# Fitting a helical minibinder to an ATP-cone domain

The site poses a problem of mixed chemistry. Two target helices expose leucines, valines and a tryptophan among charged lysine, glutamate and arginine side chains, so a binder has to cover a greasy surface while accommodating the charges around it. The target is an ATP-cone domain-containing protein from Candidatus Woesebacteria. All structures here are models, and every outcome is a prediction drawn from them rather than a measurement.

Target sequence: MTLAVLKRDGTTEDWDSEKVRRSIVSSGGTTEEGESITKLIEVWAHRFAENDVVKSVDVKAKVIELMKAVNSAFTTAYEEYQKVR

Starting binder, 70 residues: NEELEKAKKLLEKLKEAVVILYNLVIIFSKRNGEKDRESPKTLLDFLREVEEIKKEVIEEIKEIEEEEEQ

Structure prediction before any mutation:
Amino acid sequence: MTLAVLKRDGTTEDWDSEKVRRSIVSSGGTTEEGESITKLIEVWAHRFAENDVVKSVDVKAKVIELMKAVNSAFTTAYEEYQKVR
Amino acid sequence: NEELEKAKKLLEKLKEAVVILYNLVIIFSKRNGEKDRESPKTLLDFLREVEEIKKEVIEEIKEIEEEEEQ
Repeated sequence: MTLAVLKRDGTTEDWDSEKVRRSIVSSGGTTEEGESITKLIEVWAHRFAENDVVKSVDVKAKVIELMKAVNSAFTTAYEEYQKVR
Repeated sequence: NEELEKAKKLLEKLKEAVVILYNLVIIFSKRNGEKDRESPKTLLDFLREVEEIKKEVIEEIKEIEEEEEQ
């Protein structure tokens, strides 16, 4: 069973942990934060998904939650990076 | 058994997540001061959640293995 992400526009895409990792590093997270937090997000996403689908807005919120705990400056940069609706 | 293998792979990811969270809690507990006071609580809450999921998966694996031994 493959985990999928439901985007706000109603389309779905396959889960891609590298996309999550790259977005964290591009927003100012360290390489180690990108790798570690992505693994936590993957575990959370499998638990949080309904019928193997997780909403992209919920993934972004969880990334912010965990990164806020380890890198307070990250939250502002990540929100600006993710303003595409 | 495909179901058993999927559960074992998930268990390994959960074990890794516990290690990651435990190390982060230790790092941020030692950085007491004027830093983000919510950091250790957020990490501890998630650690508890992951530990509960891990226990559930361990039980699933045991149940599957017991059925196969009959």

The binder meets the site with two helices. From the first, L14, I20, L21, L24 and F28 cover a stretch that includes target V43, L40 and V70. From the second, F46 rests against target L40, W44, K62 and L66. Binder K13, E16 and E56 form salt bridges with target E42, K39 and R47, respectively.

## 1. I53F

Binder I53, on the second helix, lies against target R47. With phenylalanine here, the design scores above the starting binder, and I53F is carried forward.

F53 keeps R47 and also reaches target H46, which binder L10 now meets too. Binder S39 loses a hydrogen bond to the backbone of target A69. The broad ring probably offers the flat histidine and arginine groups more surface than isoleucine does.

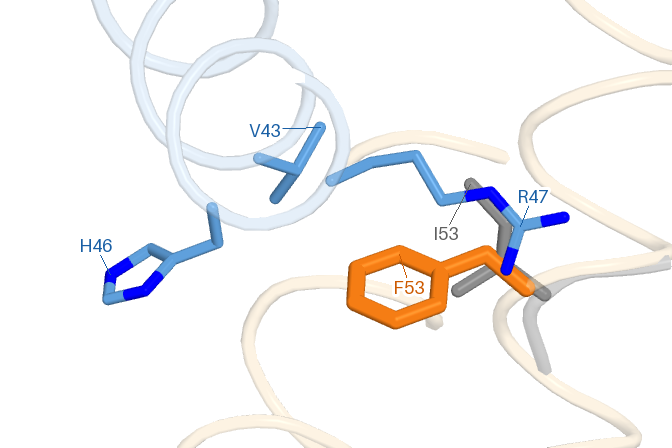
I53F beside target V43, H46 and R47, with the old side chain gray, the new one orange and target residues blue. These views use one predicted model apiece and draw its polar contacts as dashes; the description keeps to bonds found in a majority of the models.

## 2. Y22K and S39G

Y22, on the binder's first helix, has no lasting target contact, and S39, on the second, only grazes target A69. The pair scores above the best design so far, and both substitutions stay.

K22 likewise finds no steady partner, and G39 still only grazes A69. The contacts do not explain the gain, and neither substitution can be credited alone.

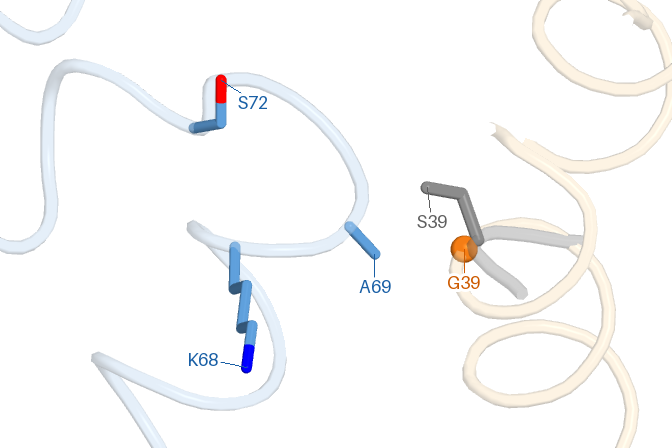
S39G near target K68, A69 and S72.

## 3. E16Y and L24P

On the first helix, binder E16 pairs with target K39, and L24 leans on target V70. This design scores far below the best so far and is dropped.

The model no longer places the binder reliably. Proline lacks the backbone NH needed for helical hydrogen bonding, making L24P the likelier cause, though its effect is not separated from that of E16Y.

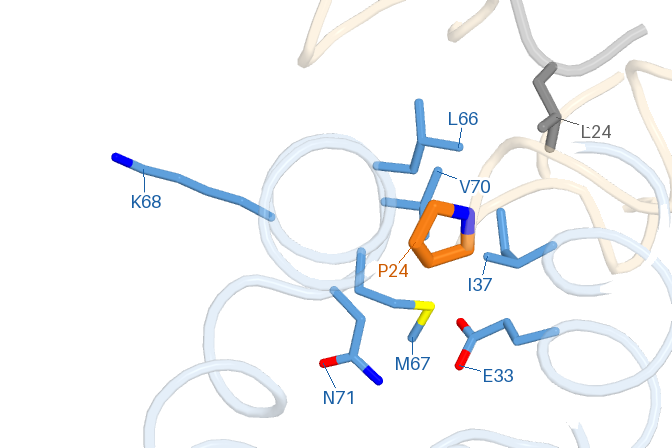
L24P, laid onto the earlier design's pose, with nearby target residues including I37, L66 and V70.

## 4. K6Q, E16N and F28H

All three positions belong to the binder's first helix. K6 brushes target M1, E16 makes its salt bridge with target K39, and F28 covers target V70. Together the substitutions score above the best design so far, and all are kept.

Q6 remains marginal, N16 only skims K39, and H28 stays against V70, which binder L43 now also reaches. The salt bridge is evidently dispensable in this combination. Histidine may suit the edge of the greasy patch by offering a more polar ring, but the gain belongs to the three collectively.

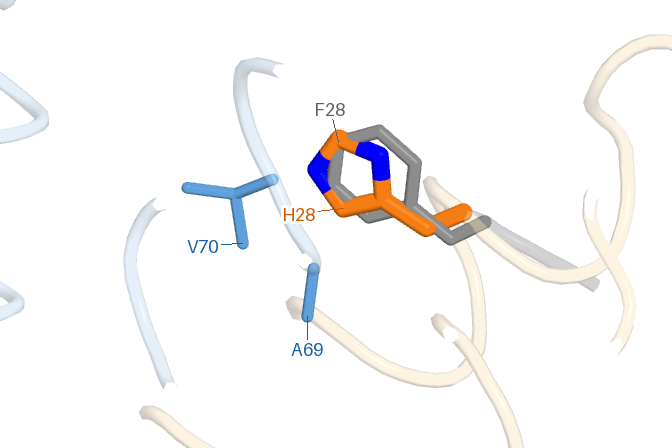
F28H beside target A69 and V70.

## 5. F46L

Binder F46, on the second helix, touches target L40, W44, K62 and L66. Leucine scores below the best design so far, so phenylalanine stays.

L46 retains W44 and L66 but misses L40 and K62. Nearby, binder T42 leaves target E65 and A69, binder P40 meets target K68, and binder K41 meets E65 while approaching the like charge of target K62. The smaller side chain seems to underfill the site and let the helix settle differently.

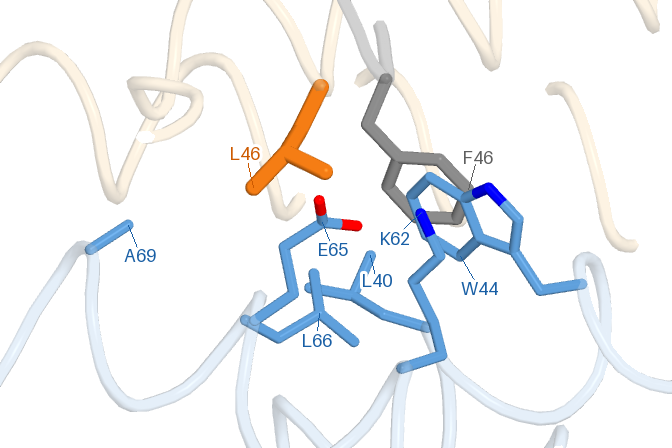
F46L among target L40, W44, K62, E65, L66 and A69.

## 6. L14G, D36E and F46M

Binder L14 rests on target V43 from the first helix, loop residue D36 has no steady partner, and F46 occupies its site by target W44. The result scores far below the best design so far, and none of it is kept.

G14 hardly reaches V43, and E36 stays unengaged. M46 touches target W44, E65 and L66 but gives up L40 and K62. Binder K13, A17 and T42 also lose packing, although binder E49 gains a hydrogen bond to W44 and a salt bridge with target R47. Those polar gains apparently cannot offset thinner hydrophobic coverage, and glycine may also loosen the helix.

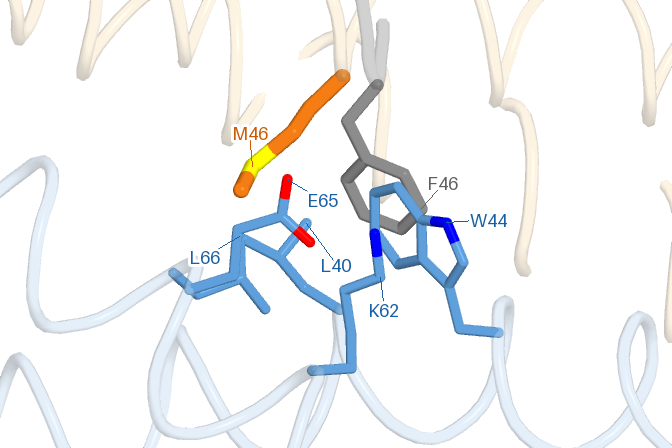
F46M among target L40, W44, K62, E65 and L66.

## 7. N16F, R31M and D36T

Binder N16 skims target K39. In the binder's loop, R31 lightly touches target V70, while D36 makes no lasting contact. Scoring far below the best design so far, this combination is set aside.

No dependable bound arrangement emerges, and the slight original contacts do not explain why. Replacing polar residues with greasier ones might disturb the fold or favor competing placements.

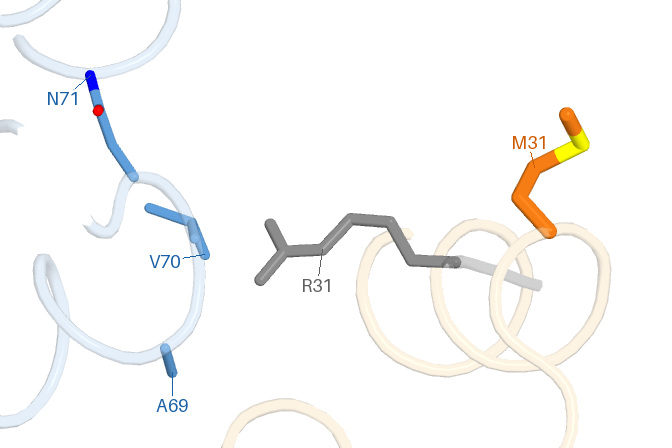
R31M, laid onto the earlier design's pose, near target A69, V70 and N71.

## 8. V50F

V50 sits one turn from F46 on the binder's second helix and just reaches target V43. The phenylalanine variant scores below the best design so far, and valine is retained.

F50 contacts target L40, V43 and W44, but binder F46 loses L40 and W44, and binder F53 trades target H46 for V43. The added ring appears to compete with its neighbors, taking surface that is already well covered.

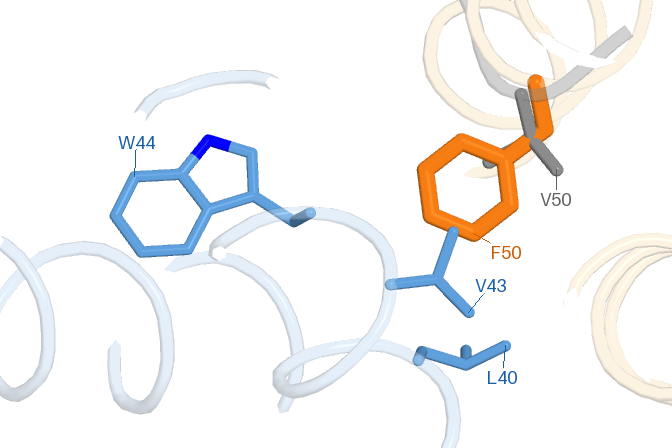
V50F against target L40, V43 and W44.

## 9. L21W

Binder L21, on the first helix, meets target L40. With tryptophan, the design scores far below the best so far and is discarded.

W21 holds no steady target contact, and binder L43 loses target V70. Binder L24 now meets target S36, and binder R31 pairs with target E33. This pattern suggests that the indole cannot fit where leucine does and shifts the binder.

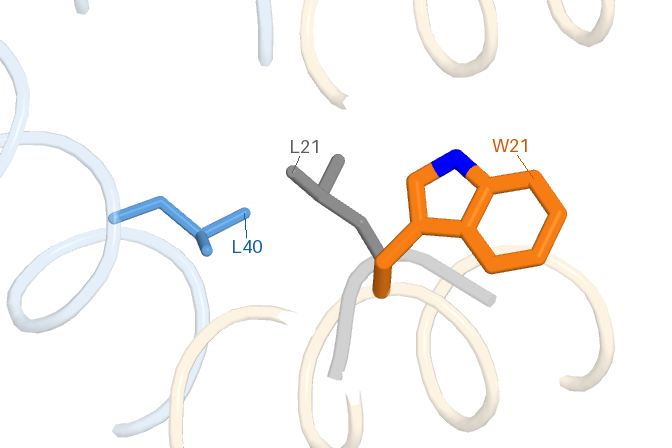
L21W beside target L40.

## 10. K13F, I20K and L24I

Along the first helix, binder K13 forms a salt bridge with target E42, I20 spans target S36, K39 and L40, and L24 touches target V70. The design scores far below the best so far, and the old residues remain.

The binder's position becomes uncertain. I20K plausibly puts a positive charge against K39 and the nonpolar L40, while K13F removes a charge pair, but individual effects cannot be separated.

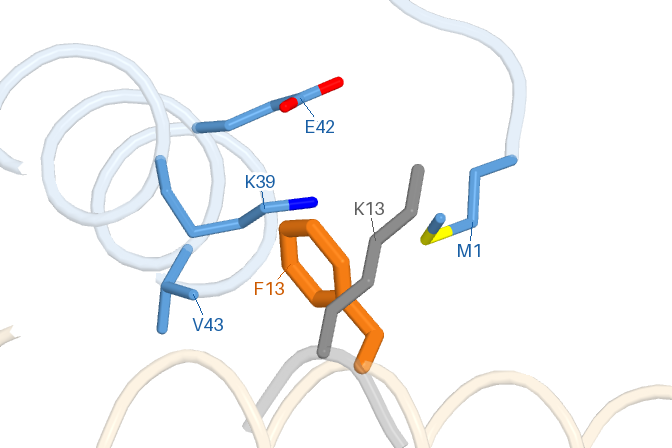
K13F near target M1, K39, E42 and V43.

## 11. H28F and F53M

Binder H28 lies against target V70, and F53 against target H46 and R47. Restoring the original phenylalanine at 28 while placing methionine at 53 scores far below the best design so far. Neither is adopted.

F28 now meets target A69 in place of V70. M53 touches target V43 and R47 but misses H46, and binder E49 loses a backbone hydrogen bond with R47. This agrees with the value of a ring at 53 in design 1, although the reversion may contribute too.

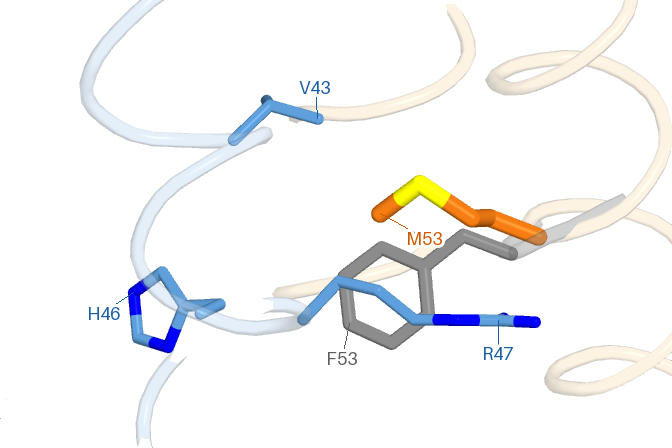
F53M beside target V43, H46 and R47.

## 12. A17I

A17, on the binder's first helix, sets its methyl group against target V43. Isoleucine here scores far below the best design so far, so alanine stays.

I17 reaches target K39 and L40 as well as V43, yet binder L10, K13 and I20 lose their packing against target H46, E42 and S36, respectively. The larger side chain probably acts as a wedge, lifting a helix that alanine allows to lie close.

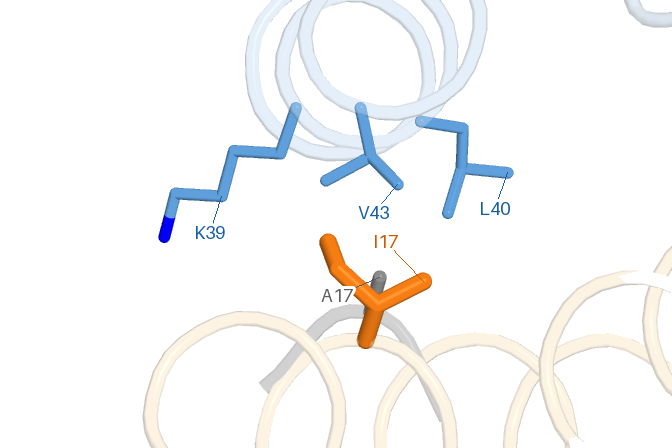
A17I against target K39, L40 and V43.

## 13. L21I

Binder L21, the partner of target L40, becomes its isomer. The design scores about level with the best so far, which keeps leucine.

I21 still contacts L40. Taken with L21W, this suggests that the position tolerates different branching at the same size much better than added bulk.

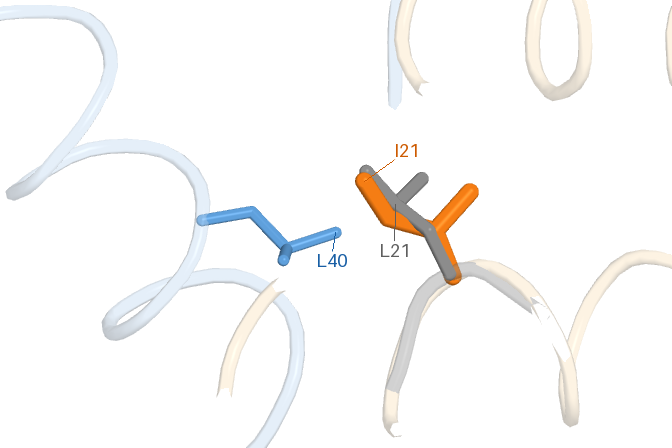
L21I beside target L40.

## 14. T42V

On the second helix, binder T42 rests against target E65 and A69. Valine scores roughly the same as the best design so far and is not carried forward.

V42 keeps both contacts. The two side chains have similar shapes, so fit seems to matter more here than the hydroxyl group.

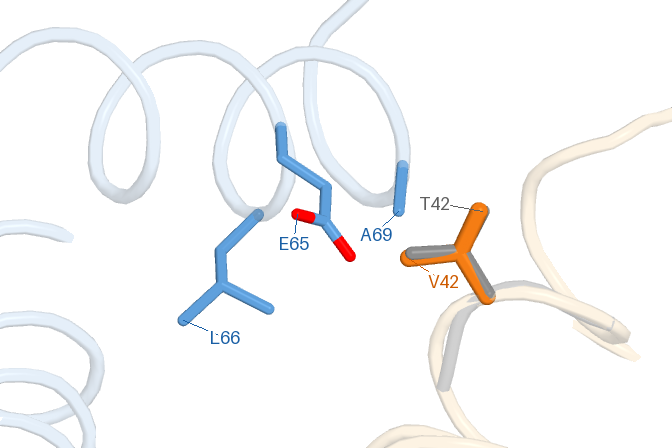
T42V near target E65, L66 and A69.

## 15. A17W and F46I

Binder A17 sits against target V43, while F46 bridges target L40, W44, K62 and L66. This pair scores far below the best design so far and is rejected.

The model finds no convincing placement. Earlier single substitutions make both changes suspect: tryptophan is even larger than isoleucine at 17, and isoleucine, like leucine, lacks the ring at 46.

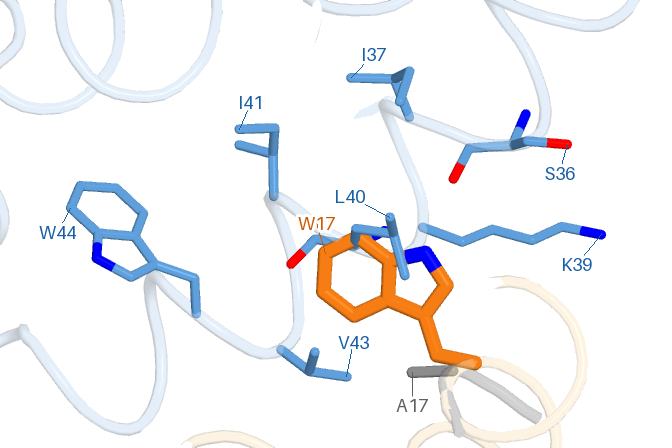
A17W, laid onto the earlier design's pose, with target residues including K39, L40, V43 and W44.

## 16. V25I and E67A

Neither V25, on the binder's first helix, nor E67, near the end of its second, makes lasting contact with the target. The design scores about even with the best so far, which is left unchanged.

I25 and A67 also lack steady contacts, which probably accounts for the neutral result.

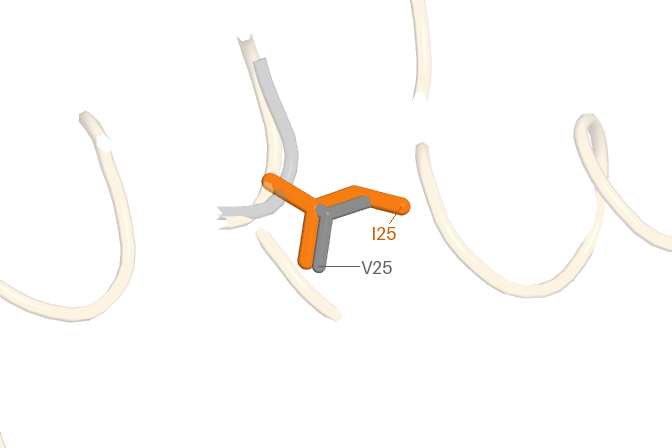
V25I, with no target residue close enough to be drawn.

## The final design and what the target wants

The overall best is design 4, which carries K6Q, E16N, Y22K, F28H, S39G and I53F. It scores far above the starting binder, and its interface is predicted with confidence.

Final sequence: NEELEQAKKLLEKLKNAVVILKNLVIIHSKRNGEKDREGPKTLLDFLREVEEFKKEVIEEIKEIEEEEEQ

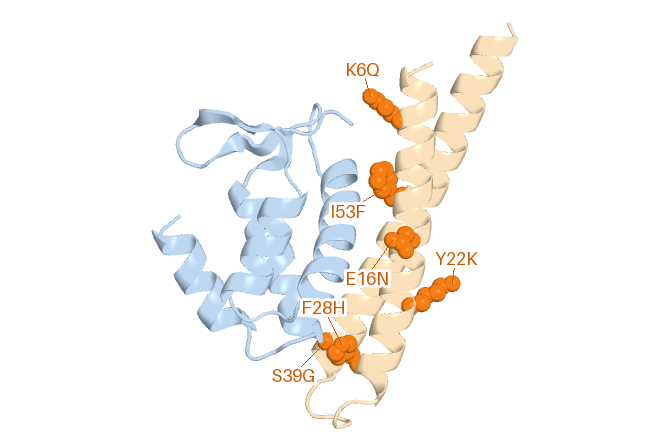
The final complex, with the target pale blue, the binder pale orange and side chains that differ from the start as orange spheres.

The predictions favor two aromatic residues on the binder's second helix: F46 against target L40, W44, K62 and L66, and F53 against target H46 and R47. On the first helix they favor a small alanine at 17, facing target V43, and leucine or isoleucine at 21, facing target L40. Threonine and valine serve about equally at binder position 42.

Binder L10, L14, I20, L24, H28 and L43 complete the modelled packing, flanked by salt bridges from binder K13 to target E42 and from binder E56 to target R47. None of these is tested alone, so their exact requirements are less certain.

The predictions disfavor extra bulk at binder positions 17, 21 and 50, and loss of the ring at 46 or 53. More tentatively, since they appear only in combinations, they argue against glycine at 14, lysine at 20 and proline at 24. On this surface, a larger side chain is favored when it reaches uncovered target surface and leaves its neighbors' packing intact.